# Mutating a minibinder against a type IV pilus protein

The target is a type IV pilus protein from the Pseudomonas syringae group.

Target sequence: MEISLIAHNVLVYRNALAEYAYAHKAASETVADNQLDLPTWYTRYSGVEGVIDAGRSYAFFGSPPPGLVSEMINLTRGSLAIGTATSGNLLTPSSGYVGIALPASVPNGAAVAYQ

Starting binder: VSSDDLIALDVLIQFGNEVLSEDKLEKVEEVVQAALKEKISAKEAVRAVVELAGSPGVLRDYLRNPGEFISREEVDIVEEILKELE

In silico complex, binder last:
Amino acid sequence: MEISLIAHNVLVYRNALAEYAYAHKAASETVADNQLDLPTWYTRYSGVEGVIDAGRSYAFFGSPPPGLVSEMINLTRGSLAIGTATSGNLLTPSSGYVGIALPASVPNGAAVAYQ
Amino acid sequence: VSSDDLIALDVLIQFGNEVLSEDKLEKVEEVVQAALKEKISAKEAVRAVVELAGSPGVLRDYLRNPGEFISREEVDIVEEILKELE
């Protein structure tokens, strides 16, 4: 559908995962949507996934439409924690940095936002 | 850099965007790039940004009510670095 809607959907989901991880001191798990403090208007779009790994929250879209990562960066005004999964690492377009390893469940090519 | 370090640097970028003038934001971006290339530590980057802001209190005030996309864990990470600077 519209890229800006998908980007926002991913970022709201990441926020909810991060709040859960903080409140529960979660180390590594997937979390059912009904356990998250999601806004009442929120419906997770098909293809939006998430995982908590080593205390970090990752929201991702495995087969992103063109421009999704760029829009996620625009919405967050240049976040360093957003990018593309490349060979098991996050490539962050805002910096060009590739030093952050991603959980194994994040497929190559995914649009990723972590926190 | 570590995951905690990248998060601290991301918070500095967000702080610069929301609080600092454009001239100072450019300097924040330079400091962050230096830290990503490991020319300085994340702690040194936080110190440099505090100096650009004028005091650690300016950054602490931001951390009490940060932007929409900064988690509580990220606040804790930067607060811990600020404690180490004092």
């Amino acid at each position: 559908m519209e890229i800006s809607l998908i980007a926002h959907n991913v970022l709201v989901y990441r926020n909810a995962l991060a709040e859960y991880a903080y409140a529960h001191k979660a180390a590594s798990e997937t979390v059912a949507d009904n356990q998250l403090d999601l806004p009442t208007w929120y419906t997770r779009y098909s293809g939006v996934e998430g995982v908590i790994d080593a205390g970090r929250s990752y929201a991702f879209f495995g087969s992103p439409p063109p421009g999704l990562v760029s829009e996620m960066i625009n919405l967050t005004r240049g976040s360093l924690a957003i990018g593309t999964a490349t060979s098991g690492n996050l490539l962050t377009p805002s910096s060009g940095y590739v030093g952050i390893a991603l959980p194994a469940s994040v497929p190559n090519g995914a649009a990723v936002a972590y926190q | 850099v570590s995951s905690d370090d990248l998060i601290a640097l991301d918070v500095l970028i967000q702080f610069g965007n929301e609080v600092l003038s454009e001239d100072k934001l450019e300097k924040v971006e330079e400091v962050v790039q230096a830290a990503l290339k490991e020319k300085i530590s994340a702690k040194e980057a936080v110190r440099a940004v505090v100096e650009l802001a004028g005091s650690p209190g300016v950054l602490r005030d931001y951390l009490r009510n940060p932007g929409e996309f900064i988690s509580r864990e990220e606040v804790d990470i930067v607060e811990e670095i600020l404690k180490e600077l004092e």

Every structure and every shift in binding described here comes from computation, not measurement.

## R72P

Binder R72, in helix 5, forms a salt bridge with target E19 and rests against target Y22. Is R72P a tighter or looser binder than the starting design?

Prediction: Neither, so the start remains the current lead. Proline touches both residues without the salt bridge, suggesting that this charge pair is dispensable.

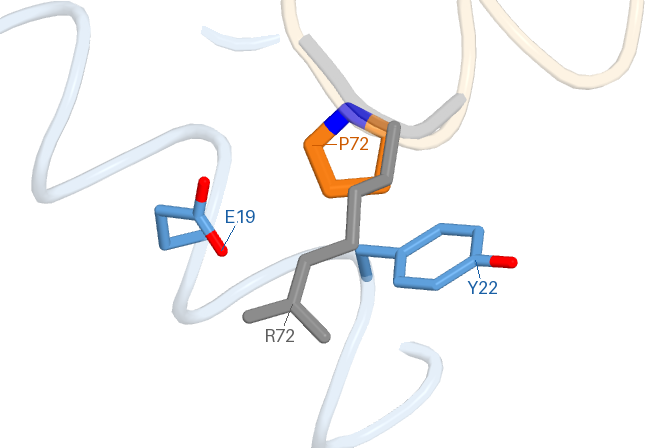
R72P beside target E19 and Y22, with the old side chain gray, the new one orange and target residues blue. Here and below, any dashes link polar atoms that lie close in one sampled model; only those that persist from model to model count as bonds in the text.

## D4S/L6K/D10A

In binder helix 1, D4 pairs with target R56, L6 contacts target L80, Y97, I100 and Y114, and D10 hydrogen-bonds to target S79 and the L80 backbone. What does D4S/L6K/D10A do to affinity?

Prediction: Reduces it sharply, leaving no reliable binding arrangement. Lost polar bonds and a charge among hydrophobic residues could both contribute.

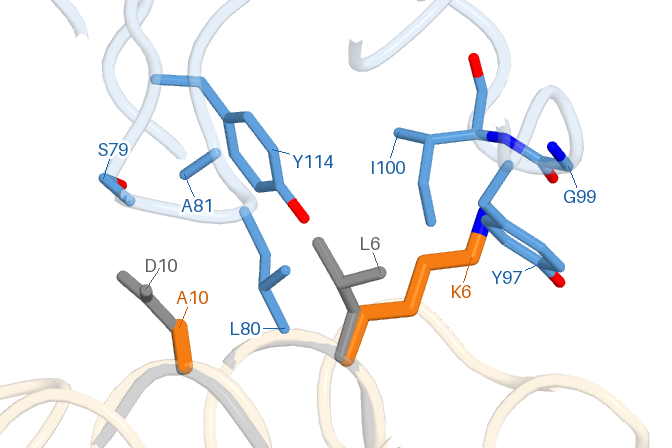
L6K and D10A overlaid on the earlier pose, with target S79, L80, Y97, I100 and Y114.

## L36G

Binder L36, in helix 2, leans on target Y97. What binding outcome is expected from L36G?

Prediction: Likely much impaired. Glycine makes no lasting contact, and binder V1 also releases target Y97. Glycine's flexibility may destabilize the helix.

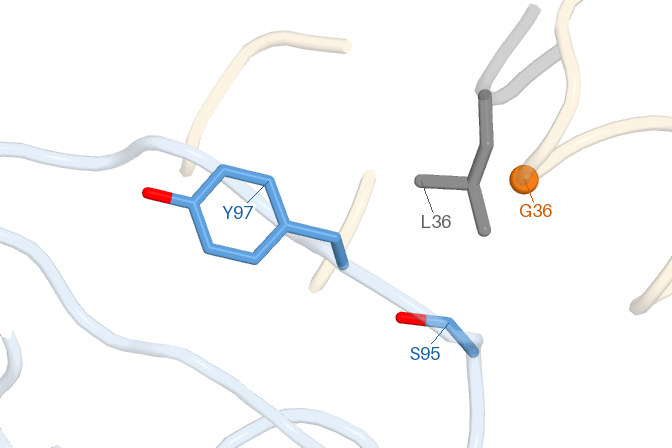
L36G near target S95 and Y97.

## L36V

L36V puts a smaller, branched side chain in place of the same leucine beside target Y97. Is binding tighter or looser?

Prediction: Neither, and leucine stays. Valine only grazes the target, while binder V1 shifts from target Y97 to V98. Since losing Y97 contacts is tolerated here, glycine's penalty more likely concerns the binder's own fold.

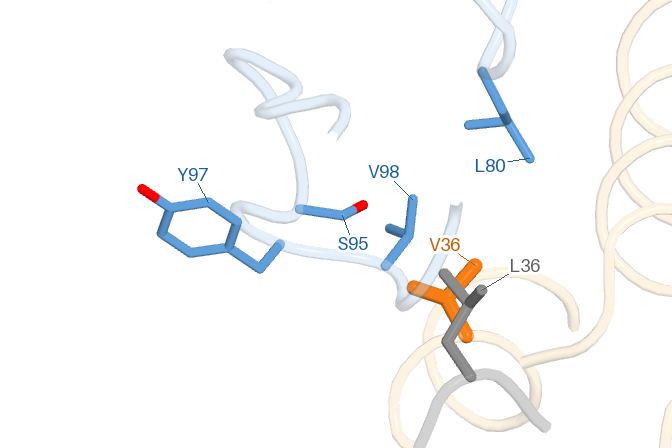
L36V among target L80, S95, Y97 and V98.

## D10W/S71A

Binder D10 bonds to target S79 and L80, and binder loop residue S71 touches target Q115. How does D10W/S71A affect affinity?

Prediction: Reduces it greatly, and no dependable complex emerges. Bulky tryptophan probably cannot replace aspartate as a hydrogen-bond acceptor, though S71A may contribute.

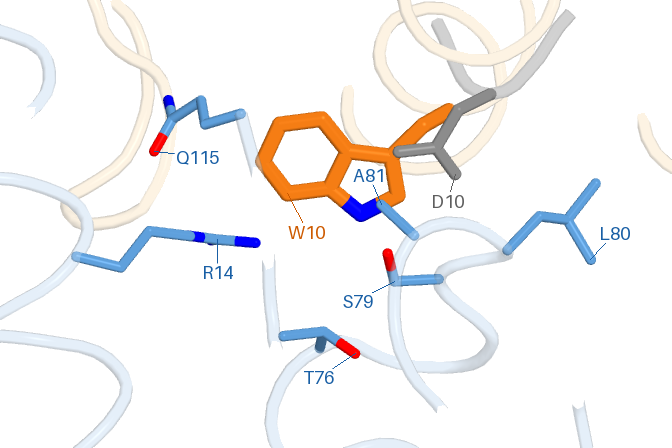
D10W with target R14, T76, S79, L80, A81 and Q115.

## I7Q/D10F/I70H

Binder I7 lies against target R56 and Y114, one helical turn from D10, while binder loop residue I70 brushes target Q115. What is expected of I7Q/D10F/I70H?

Prediction: Likely far weaker binding, with the binder's placement uncertain. Losing D10's bonds to the target loop is again a plausible cause, but is not isolated.

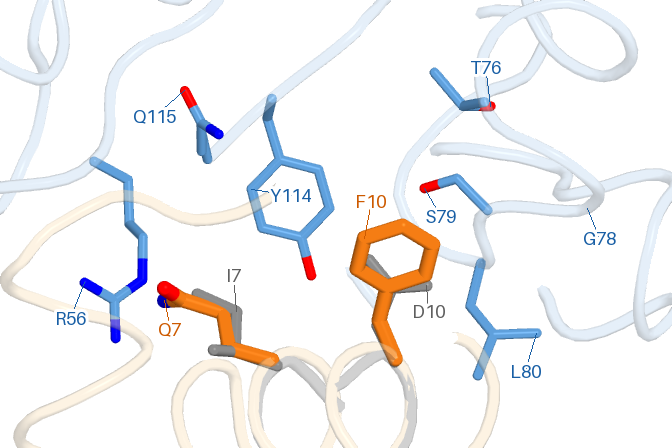
D10F and I7Q overlaid on the earlier pose, with target R56, S79, L80 and Y114.

## Q14R/S71T/E73R

Binder Q14, in helix 1, bonds to the backbone of target T76. Binder S71 touches target Q115, and binder E73, in helix 5, skims target Y22 and R56. Does Q14R/S71T/E73R bind more tightly or more loosely?

Prediction: More tightly, and it becomes the current lead. Binder R14 keeps the backbone bond and reaches target S79, while T71 hydrogen-bonds to target Q115. Binder R73 contacts target Y22 and bonds to the G55 backbone, but sits near positively charged R56. The added contacts may outweigh that repulsion.

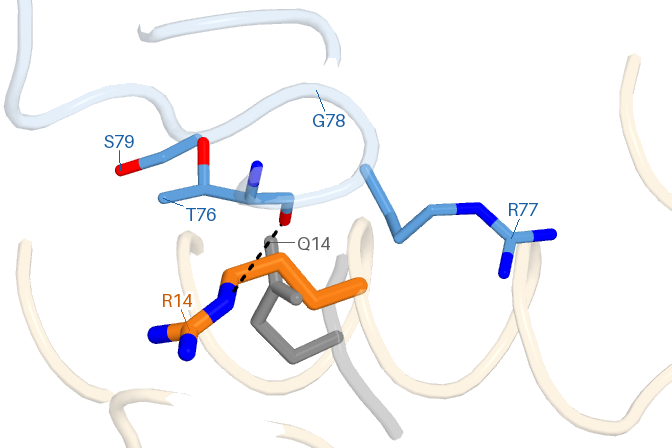
Q14R beside target T76, R77, G78 and S79.

## E74N

Binder E74, in helix 5, touches and hydrogen-bonds to target Q115. What does E74N do to affinity?

Prediction: Leaves it about the same, so E74 stays. Asparagine keeps the hydrogen bond, which apparently needs no negative charge.

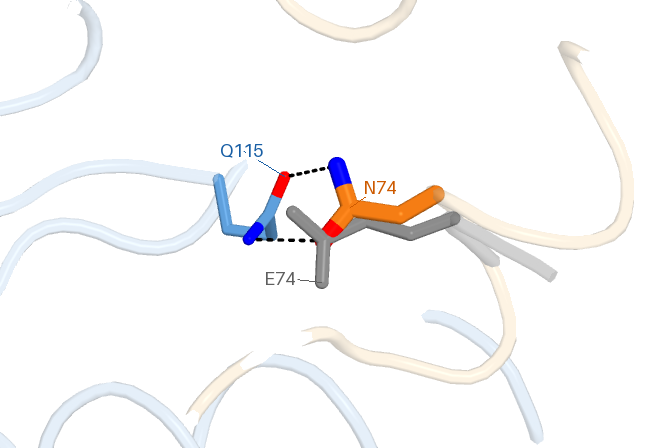
E74N beside target Q115.

## R73E

Binder R73 contacts target Y22 and G55, close to target R56. What outcome is expected when R73E restores glutamate?

Prediction: Likely improved binding, and this design becomes the current lead. Glutamate keeps the Y22 contact and forms a salt bridge with target R56. Turning repulsion into attraction probably explains the gain.

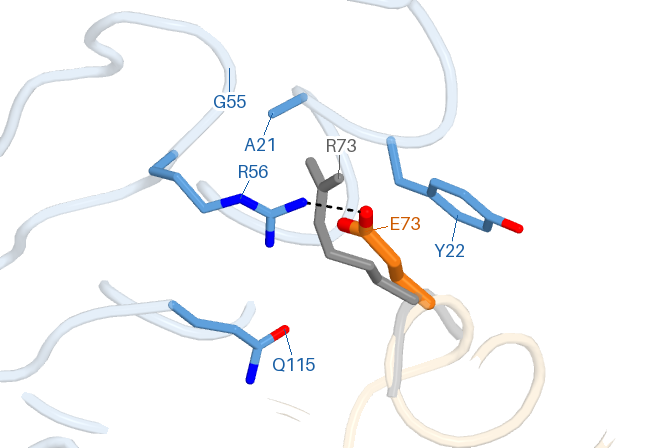
R73E among target A21, Y22, G55, R56 and Q115.

## L9F/R14Y/D76L

In binder helix 1, L9 grazes target L80, and R14 contacts target T76 and S79. In helix 5, D76 hydrogen-bonds to target Y22. Is L9F/R14Y/D76L tighter or looser than the current lead?

Prediction: Much looser. Binder F9 remains peripheral, while Y14 and L76 touch target T76 and Y22, respectively, without hydrogen bonds. Either missing bond could matter.

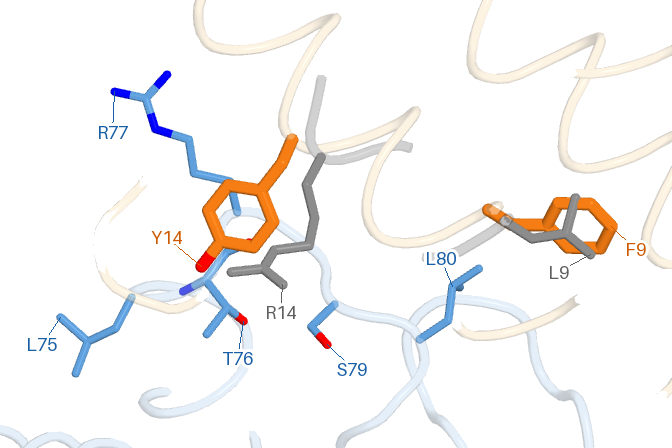
R14Y and L9F with target L75, T76, R77, S79 and L80.

## I7F/R14Q

Binder I7 now touches target Q115. Binder R14 bonds to target T76 but lies near the target's own R14. How does I7F/R14Q affect affinity?

Prediction: Raises it, and both mutations enter the current lead. Binder F7 spans target R56, Y114 and Q115, and Q14 rests on target T76, although D4 loses its salt bridge. Broader aromatic packing and relief of charge repulsion may both help.

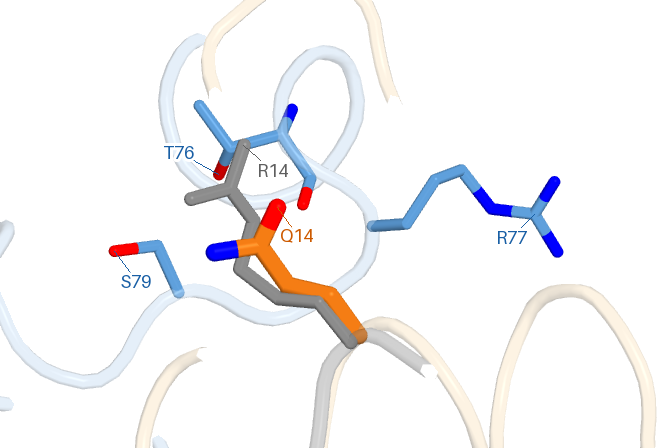
R14Q beside target T76, R77 and S79.

## F69S

Binder loop residue F69 nestles among target H8, L11, V12, N15, L75 and T76. What binding outcome is expected from F69S?

Prediction: Likely severely impaired. Serine offers only a backbone hydrogen bond to target Q115, and is presumably too small and polar to fill this partly hydrophobic pocket.

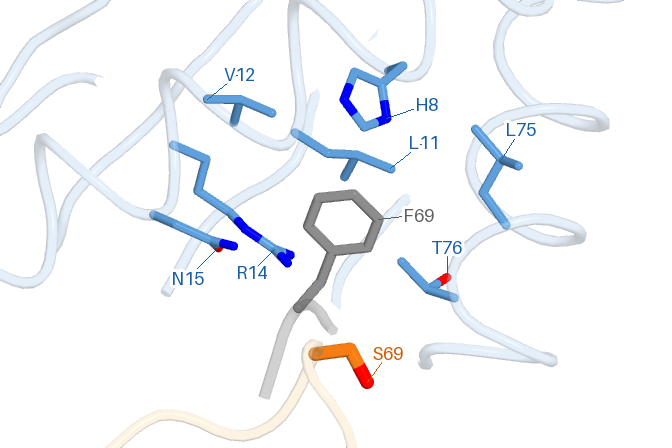
F69S among target H8, L11, V12, N15, L75 and T76.

## V1M/N17S

The binder's terminal V1 contacts target Y97, and N17, in helix 1, hydrogen-bonds with target R77. Does V1M/N17S tighten or loosen binding?

Prediction: Neither, and the current lead stands. Methionine finds no stable partner, while serine still bonds to the target R77 backbone. The terminal contact seems expendable.

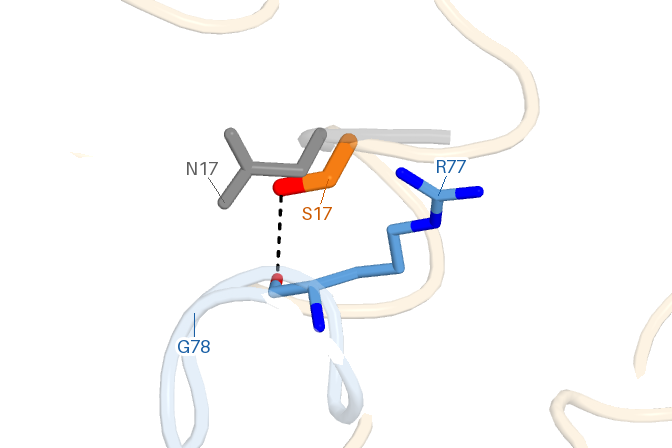
N17S beside target R77 and G78.

## F7Y

Binder F7 sits against target R56, Y114 and Q115. What does adding a hydroxyl through F7Y do to affinity?

Prediction: Reduces it. Of those partners, tyrosine retains only Q115. Accommodating the hydroxyl may push the ring out of position.

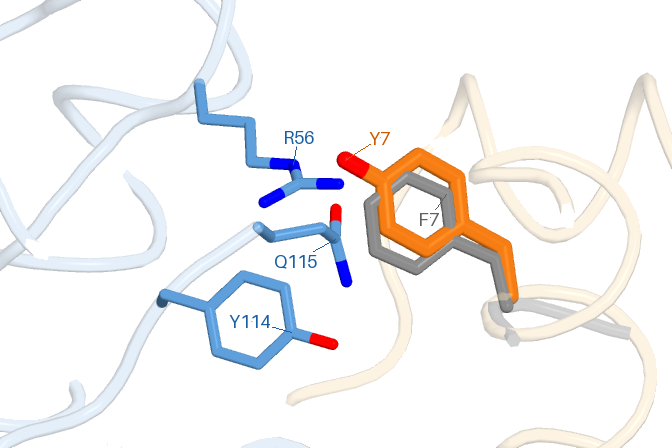
F7Y with target R56, Y114 and Q115.

## F7L/D10M/E73L

Binder F7 covers target R56, Y114 and Q115, D10 bonds to target S79 and L80, and E73 pairs with target R56. What is expected of F7L/D10M/E73L?

Prediction: Likely far weaker binding, without a trustworthy docked structure. The aromatic ring and both carboxylates disappear together, so their effects cannot be separated.

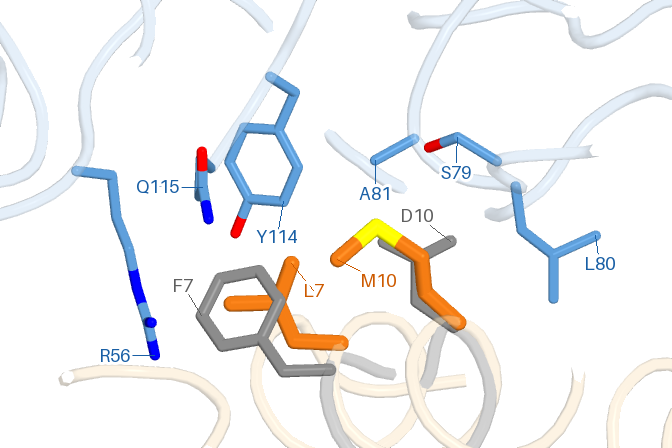
F7L and D10M with target R56, S79, L80, Y114 and Q115.

## Q14Y

Binder Q14 rests on target T76. Is Q14Y a tighter or looser binder?

Prediction: Much looser. Tyrosine still touches T76, but nearby binder I13 and E18 lose target L80 and R77, respectively. A rigid ring may displace helix 1 where flexible glutamine or arginine fits.

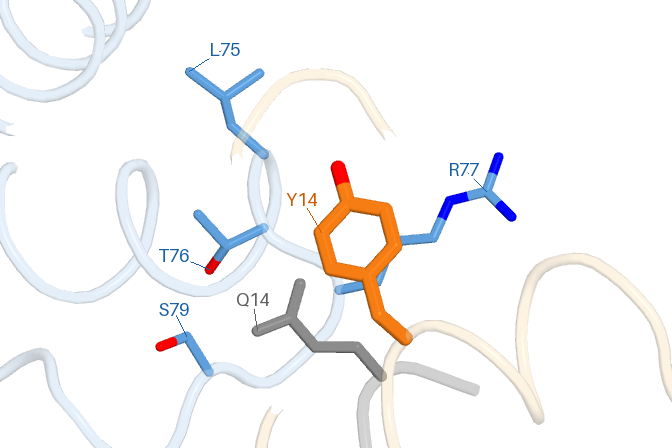
Q14Y beside target L75, T76, R77 and S79.

## E74Y

Binder E74 lies against target Q115. How does E74Y affect affinity?

Prediction: Leaves it essentially unchanged, and the mutation is not kept. Tyrosine makes the same contact, suggesting room for a larger side chain.

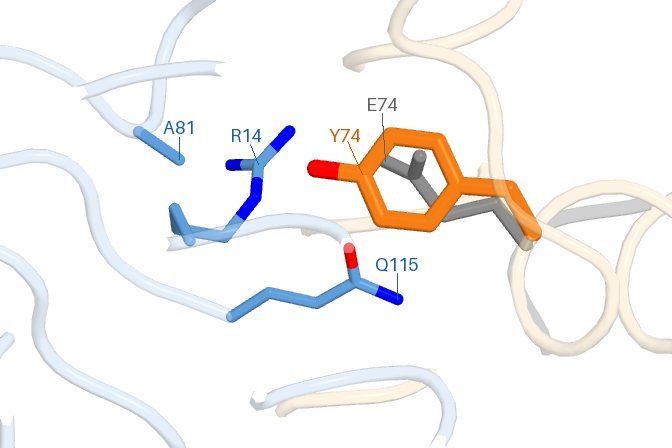
E74Y near target R14, A81 and Q115.

## G57D/E74Q

Binder G57, in helix 4, has no persistent target partner, while E74 touches target Q115. What outcome is expected from G57D/E74Q?

Prediction: Likely comparable binding, so the current lead stays. Binder D57 also lacks a partner, and Q74 hydrogen-bonds to target Q115 without evident benefit.

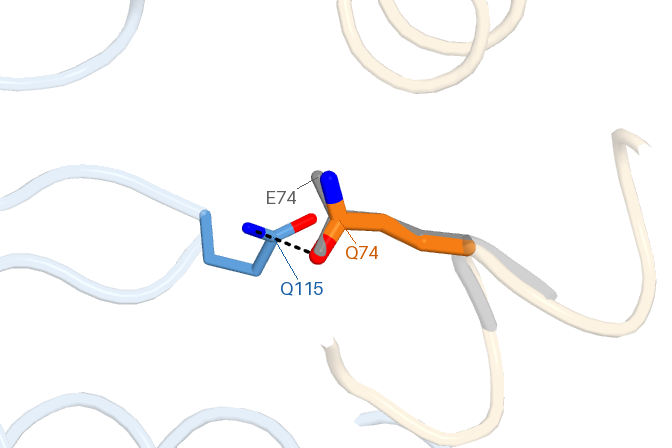
E74Q beside target Q115.

## What the target wants from a binder

The best design is the one produced by I7F/R14Q. With positions 14 and 73 restored, it differs from the start only by I7F/S71T, yet is predicted to bind far better.

Final binder: VSSDDLFALDVLIQFGNEVLSEDKLEKVEEVVQAALKEKISAKEAVRAVVELAGSPGVLRDYLRNPGEFITREEVDIVEEILKELE

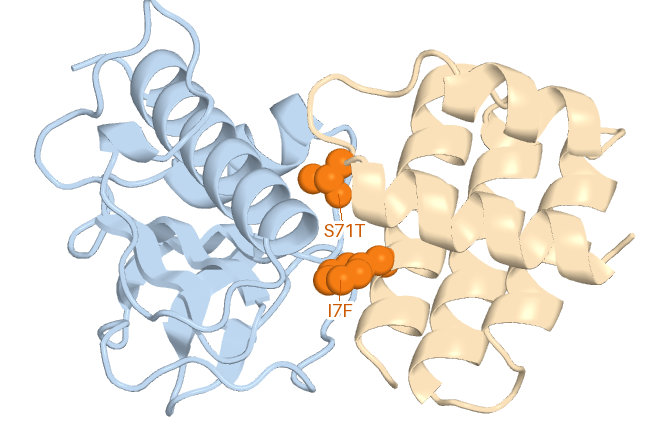
The final complex, with the target pale blue, the binder pale orange and side chains that differ from the start as orange spheres.

The predictions favor phenylalanine at binder position 69, filling the pocket around target L11, V12 and L75, and at position 7, against target R56, Y114 and Q115. They prefer glutamate to arginine at 73, opposite target R56, and a flexible polar side chain at 14.

They also support keeping binder D10 bonded to target S79 and L80: every design replacing it loses a reliable pose, though each carries other mutations. Support for the binder's hydrophobic L6, small polar T71 and hydrogen-bonding D76 likewise comes only from combined mutations.

Binder positions 1, 17, 57, 72 and 74 tolerate the substitutions tried. The predictions argue against glycine at 36, serine at 69, tyrosine at 7 or 14, and a positive charge facing target R56.